# Fitting a minibinder to a helical face of a DUF1931 protein

The surface covered by the binder was a largely helical face of the DUF1931 domain-containing protein from Massilia sp. KIM, where nonpolar side chains lay beside a short loop and several charged residues. The 92-residue minibinder met it mainly through its second and third helices. Nothing here was measured: all structures and binding effects are computed predictions.

Target sequence: MAVMNIPKFERFFRAAASLDIDKEDLRRYDEFVNREIADLLVRGQATAKANDRDVIEPHDLPITKGLQESIHAFRALDEDIALQDVLDQLTRLPVLDMEYSDETRARLPEIAGGLSVALARSFKIVDPDLKNPMSRDWDKAFKLFDLLL

Starting binder: GKKKRKKKEDIEEIFQRIEKFIIDELKTFDNPELRDFILEYMVDNFILNLENIFKEKDDDDDDDDEDDVEEKAKKLEKKLEKKLEEIIELLN

Here is the predicted structure of the unmutated complex.
């Protein structure tokens, strides 16, 4: 885990939802983002196969309207933070039967950013007074997104 | 053809039914932000999955049974209903 980028994560969560995220939360955050990205890519592989293609394209990814709006919000938030570069290094590609297009790979950091906005907002939607998520808040967030997605 | 247009209308009917179900189930929560969040993520994901079921039927053989598609759609709808109940329990 690259510790040198903790301030960018702190700035991001404060800007997105007035949340105080600390160093120990970064492990839960990393787990969340990579779990959701992997799920999107597995489902994208299924779509590409169903259409007789052997490369995953961006339009194969099941990006809902909510996630699309979160990606737009991430782009606006990230103009001053530049978290996207860190997300590019944090995002791990699962080993799948087919390749990813260059465009798909290039979009993963902003998709991870959108998932991060959705995550941050979900903490406040569940508990509007929450400022410092604890282990039980993270457990709820994981369960919630398992049920939503 | 006309069957493809009717299939798209059937998806719209299913969408409206599910949307109403979610709104009704969340009515007792005094939290419109939660309702909007669930609608934006859960319903859209359901519609994407539903569209994929109908696309698989359109691509290939007319040998596939329309009952199979309808059964898959009903199973998906029940799964969404169960997931919503679990979310309500989680957040309550």
């Amino acid at each position: 885990m690259a510790v040198m980028n903790i301030p960018k994560f702190e700035r991001f969560f404060r800007a997105a939802a007035s949340l105080d995220i600390d160093k120990e939360d970064l492990r839960r955050y990393d787990e969340f983002v990579n779990r959701e990205i992997a799920d999107l890519l597995v489902r994208g592989q299924a779509t590409a196969k169903a259409n007789d293609r052997d490369v995953i394209e961006p339009h194969d990814l099941p990006i809902t309207k909510g996630l699309q709006e979160s990606i737009h919000a991430f782009r606006a938030l990230d103009e001053d933070i530049a978290l996207q570069d860190v997300l590019d290094q944090l995002t791990r590609l699962p080993v799948l039967d087919m390749e990813y297009s260059d465009e798909t790979r290039a979009r993963l950091p902003e998709i991870a950013g959108g998932l991060s906005v959705a995550l941050a907002r979900s903490f406040k939607i569940v508990d509007p007074d929450l400022k410092n998520p604890m282990s039980r808040d993270w457990d709820k967030a994981f369960k919630l997104f398992d049920l939503l997605l | 053809g006309k069957k493809k247009r009717k299939k798209k209308e059937d998806i719209e009917e299913i969408f409206q039914r599910i949307e109403k179900f979610i709104i009704d189930e969340l009515k007792t929560f005094d939290n419109p932000e939660l309702r909007d969040f669930i609608l934006e993520y859960m319903v859209d994901n359901f519609i994407l999955n539903l569209e994929n079921i109908f696309k698989e039927k359109d691509d290939d053989d007319d040998d596939d049974d329309e009952d199979d598609v309808e059964e898959k759609a009903k199973k998906l709808e029940k799964k969404l209903e169960k997931k919503l109940e679990e979310i309500i329990e989680l957040l309550n």

Initially, binder helix 2 ran past the target's Ile125, Leu148, Gly66 and Arg43, while helix 3 rested against its Leu144 and Leu147. Each variant made replacements in the incumbent, the best design up to that point, and was compared with it.

## 1. L48F and D59N

With L48F and D59N, computed binding went up. Binder Leu48 had only grazed target Ile63, whereas the larger Phe48 lay against Thr47, Leu61 and Pro62. Asn59 brushed target Ala50 and Asp52, where Asp59 had made no lasting contact. Better filling beside the loop and removal of a negative charge could both have helped. This became the incumbent.

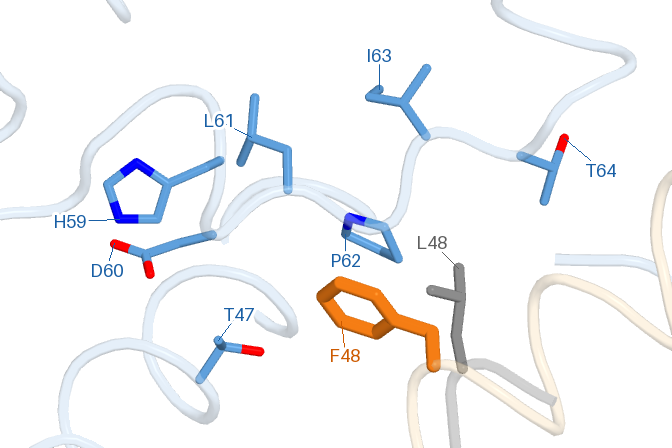
L48F near target Thr47 and Leu61 to Thr64, with the old side chain gray, the new one orange and target residues blue. Here and below, any dashes link polar atoms that lie close in one sampled model; a bond that most other predictions lack is treated as absent in the text.

## 2. E33S and K83R

E33S with K83R was predicted to impair binding. Binder position 33 still skimmed target Ile125, and Arg83 leaned on target Leu147 as lysine had. These contacts did not explain the decline, and the pair was dropped.

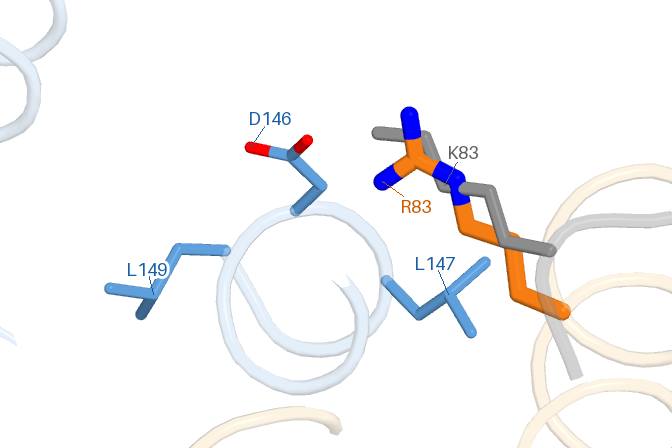
K83R beside target Asp146, Leu147 and Leu149.

## 3. L34K and E40D

Predicted affinity was higher with L34K and E40D. Binder Lys34 preserved leucine's contact with target Ile125, presumably through its hydrocarbon stem. Like Glu40, Asp40 sat near the like-charged target Glu69, but it added a salt bridge to Lys65 and backbone hydrogen bonding with Lys65 and Gly66. These gains may have outweighed losses elsewhere, including binder Tyr41's hydrogen bond to target Ser70. Both replacements were kept.

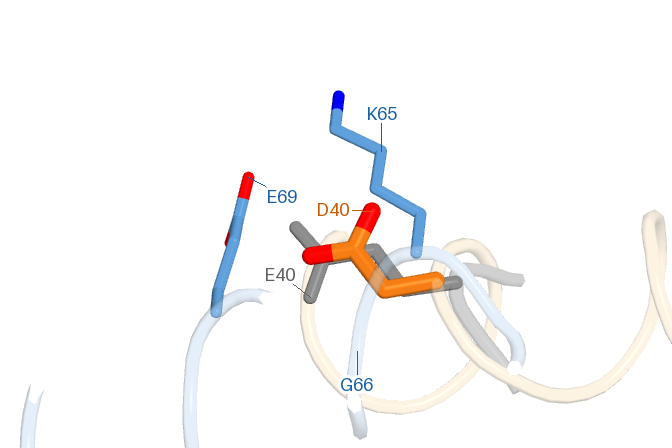
E40D with target Lys65, Gly66 and Glu69.

## 4. M42D and K55E

M42D and K55E sent computed binding sharply down. Binder Met42 had lightly touched target Leu147 and Leu148, and Lys55 had rested on target Ala50. The variant could not be placed reliably, so its contacts were unknown. A carboxylate beside leucines is plausibly costly, although the charge reversal at 55 may also have mattered. The incumbent stayed.

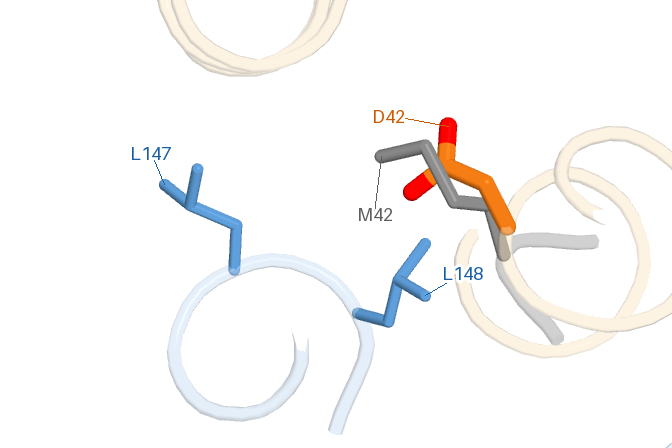
M42D next to target Leu147 and Leu148.

## 5. F37L and E86F

The variant carrying F37L and E86F was predicted to bind far more weakly. Binder Phe37 had spanned target Ser122, Ile125 and Leu148, while Glu86 lay against target Leu147. No dependable arrangement emerged for the new complex. Leucine may have fitted the ring's site poorly, but its effect was inseparable from that of Phe86. Neither was retained.

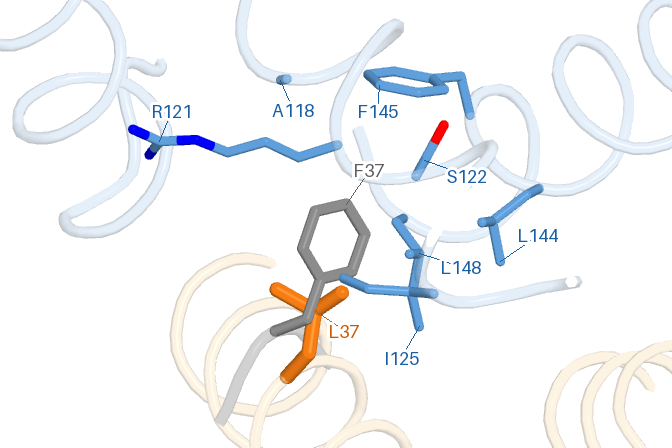
F37L among target residues including Ser122, Ile125, Phe145 and Leu148.

## 6. E9K and I22V

E9K with I22V was expected to reduce affinity. Both positions lay in binder helix 1, without persistent target contact before or after. Elsewhere, binder Tyr41 even regained its hydrogen bond to target Ser70, so the contacts offered no explanation. The incumbent remained.

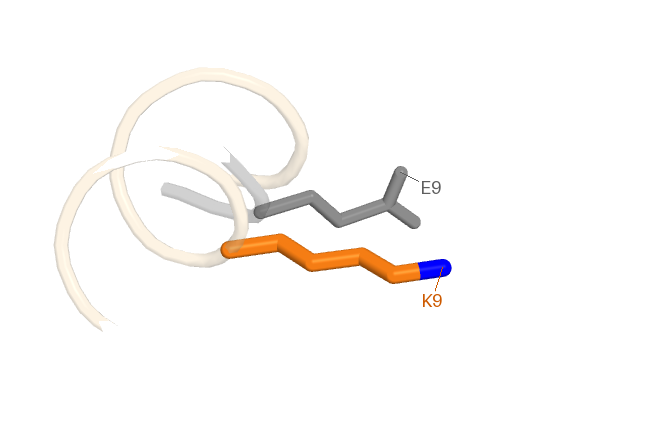
E9K, with the old binder laid onto the new pose and no target residue near enough to draw.

## 7. Y41F and N52Y

Y41F and N52Y together were predicted to improve binding. Binder Phe41 kept tyrosine's contacts with target Gly66, Leu67, Phe145 and Leu148, shedding a hydroxyl in mostly nonpolar surroundings. Asn52 had scarcely reached target Thr47, but Tyr52 covered Ala46 and Ala50, whose small side chains leave room for a ring. Binder Lys55 also gained a hydrogen bond to target Asn51. Either replacement could have contributed, and both were carried forward.

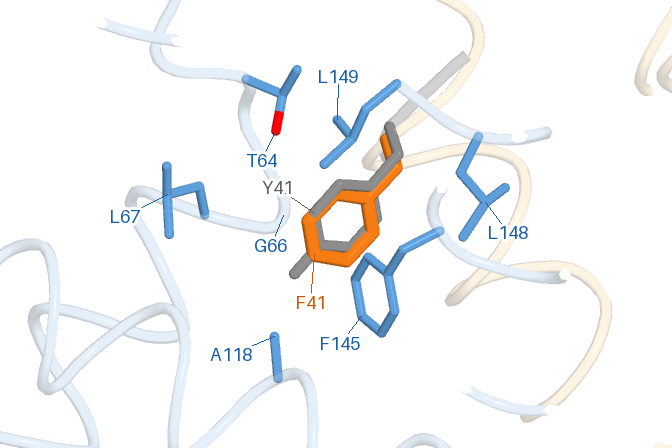
Y41F amid target residues including Gly66, Leu67, Phe145 and Leu148.

## 8. K20E and N49K

K20E and N49K left predicted affinity essentially unchanged. Binder position 20 had no stable target contact in either form. Lys49 exchanged asparagine's faint contact with target Arg43 for a hydrogen bond to the Leu149 backbone. That bond brought no evident net benefit, and the incumbent held.

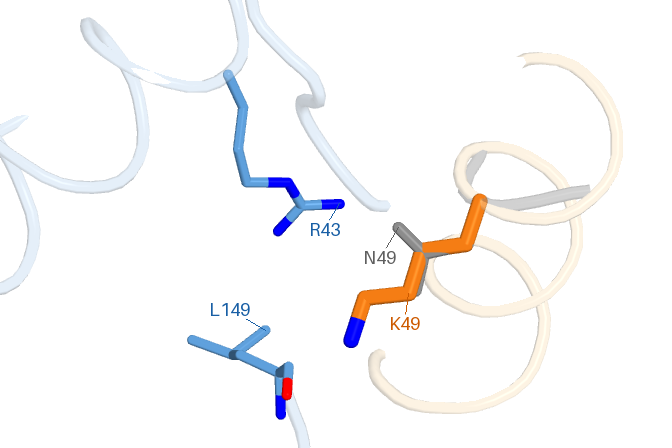
N49K with target Arg43 and Leu149.

## 9. M42F and N49K

Computed binding went down when M42F accompanied N49K. Binder Lys49 again bonded to the target Leu149 backbone. Phe42 touched target Leu148 as methionine had, but binder Ile38 lost its contact with that leucine. Since N49K had appeared harmless in variant 8, the rigid ring was the likelier cause, perhaps by disturbing nearby packing. The variant was set aside.

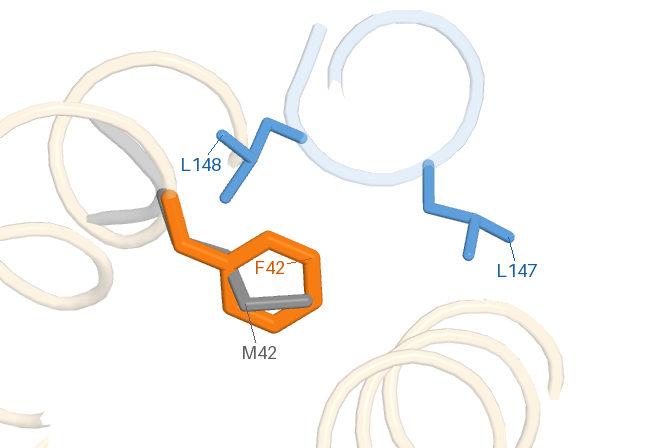
M42F beside target Leu147 and Leu148.

## 10. F48R and I87V

Predicted affinity was much lower with F48R and I87V. In the incumbent, binder Phe48 lay across target Pro62, Ile63 and Thr64. Arg48 hydrogen-bonded to the Ile63 backbone but retained packing only against Pro62. The shorter Val87 kept target Leu144 and Leu147 while losing Leu148. Reduced nonpolar contact at either site could account for the result, and both replacements were discarded.

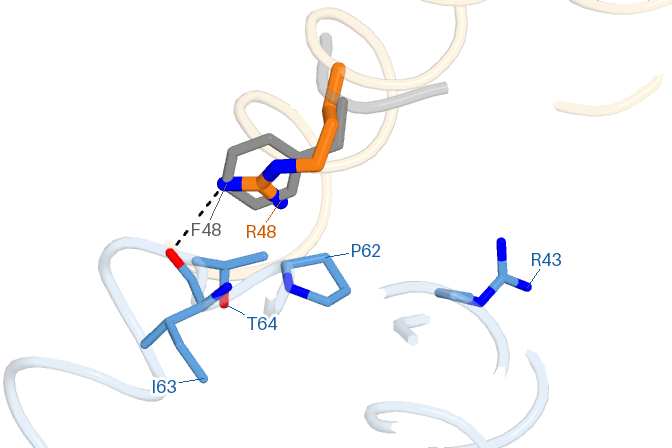
F48R near target Arg43, Pro62, Ile63 and Thr64.

## 11. K34Y and F48N

K34Y combined with F48N was expected to reduce affinity greatly. Binder Lys34 had contacted target Ile125, and Phe48 the Pro62 to Thr64 loop; the new complex was too uncertain to interpret. As in variant 10, a polar residue had displaced the ring, suggesting that this loop favored a broad nonpolar partner, though Tyr34 could share the blame. The incumbent stood.

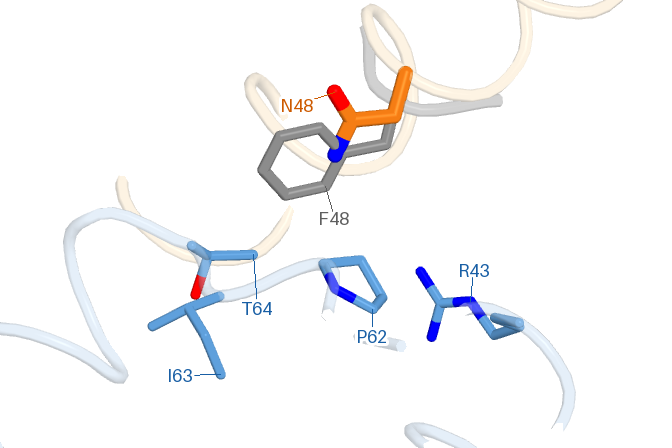
F48N near target Arg43, Pro62, Ile63 and Thr64.

## 12. F37W and E86N

F37W with E86N was predicted to impair binding severely. Binder Trp37 added target Leu144 and Phe145 to phenylalanine's partners, and Asn86 maintained the contact with target Leu147. However, binder Phe41 lost target Phe145, and binder Asn59 lost its hydrogen bond to the target Ala50 backbone. The bulkier ring may have shifted the helix. Variants 5 and 12 both also removed Glu86, so neither isolated position 37. This pair was not adopted.

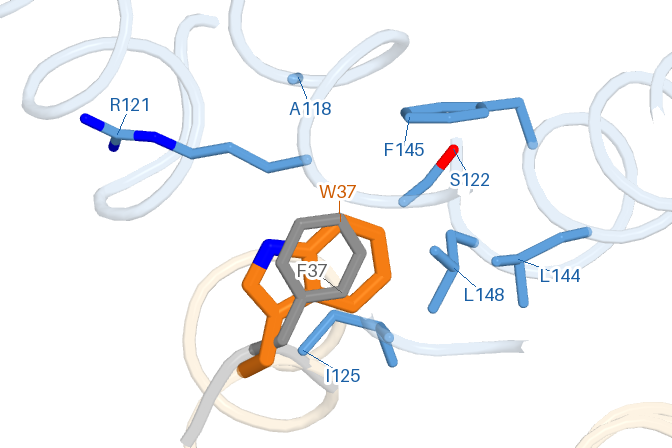
F37W among target residues including Ser122, Ile125, Leu144, Phe145 and Leu148.

## 13. M42H and Y52F

Computed binding fell steeply with M42H and Y52F. Binder Met42 had lain against target Leu148, and Tyr52 against Ala46 and Ala50, but the variant had no trustworthy binding geometry. Losing a hydroxyl was chemically milder than putting a polar ring beside leucine, which made His42 the stronger suspect. Neither replacement was kept.

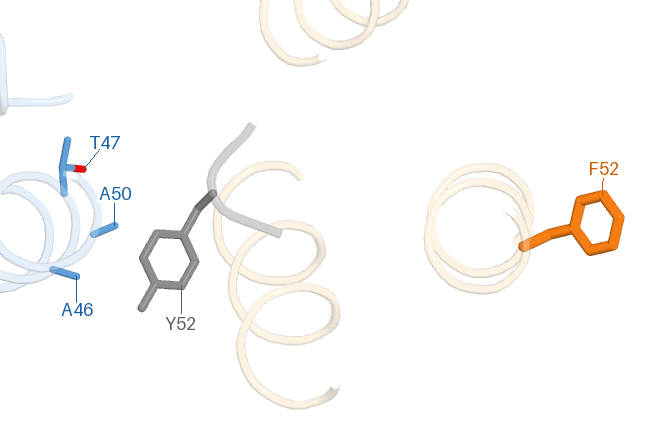
Y52F by target Ala46, Thr47 and Ala50, with the variant laid onto the earlier design's pose.

## 14. Y52L and I88V

With Y52L and I88V, computed binding stayed about level. Binder Leu52 kept target Ala46 but gave up Ala50, while position 88 made no consistent target contact either way. An aromatic ring therefore seemed dispensable at 52. The incumbent was unchanged.

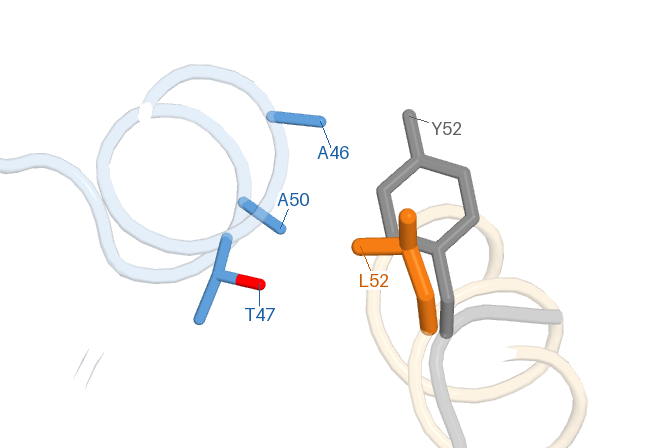
Y52L by target Ala46, Thr47 and Ala50.

## 15. M42H and E81K

M42H with E81K was predicted to bind much more weakly. Binder His42 only glanced off target Leu147 and Leu148, loosening methionine's contact with the latter, and binder Ile38 again lost Leu148. Position 81 lacked sustained target contact throughout. Together with variants 4, 9 and 13, this suggested that position 42 needed a flexible, nonpolar side chain. The pair was rejected.

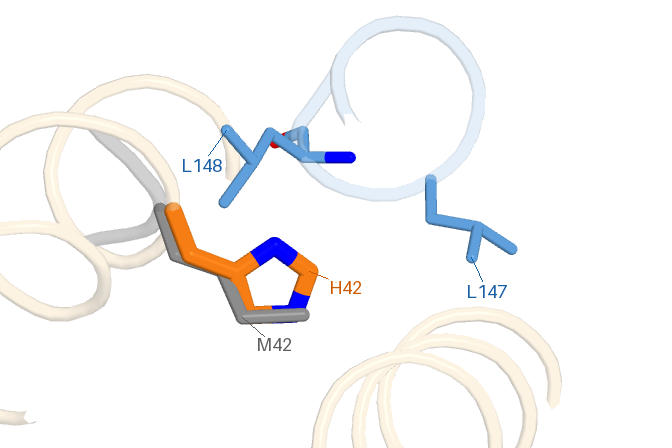
M42H beside target Leu147 and Leu148.

## The resulting design and the target's preferences

Variant 7 was the best overall, combining L34K, E40D, Y41F, L48F, N52Y and D59N. It was predicted to bind far more tightly than the starting design, with a confidently modelled interface.

Final binder: GKKKRKKKEDIEEIFQRIEKFIIDELKTFDNPEKRDFILDFMVDNFIFNLEYIFKEKDNDDDDDDEDDVEEKAKKLEKKLEKKLEEIIELLN

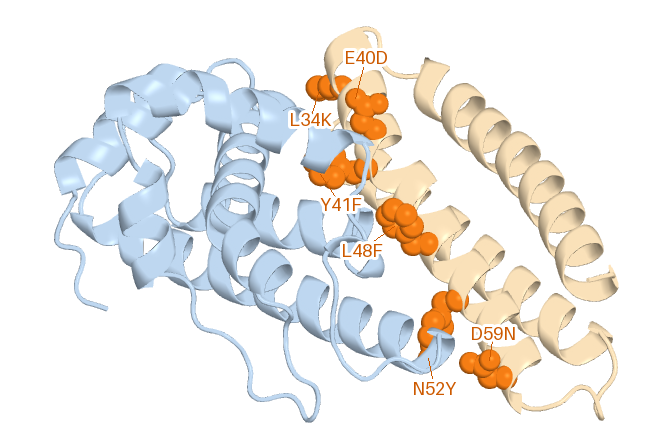
The final complex, with the target pale blue, the binder pale orange and side chains that differ from the start as orange spheres.

The predictions favored a nonpolar core of binder Phe37, Ile38, Phe41, Met42 and Ile87 around target Leu148, with Leu90 and Leu91 covering target Leu144, Ile125 and Val126. Further along, they favored Phe48 against the target's Pro62 to Thr64 loop, and tyrosine or leucine at 52 over target Ala46. Polar support came from binder Asp40 and Asp44 at target Lys65, Asn45 at Arg43, Lys55 at Asn51 and Asn59 at the Ala50 backbone.

Because replacements came in pairs, individual preferences remained inferences. The predictions argued against charged or ring-shaped residues at binder position 42 and polar ones at 48, and more tentatively against resizing Phe37, replacing Glu86 or shortening Ile87. They favored preserving the snug nonpolar fit over trading it for an extra hydrogen bond or a bulkier ring.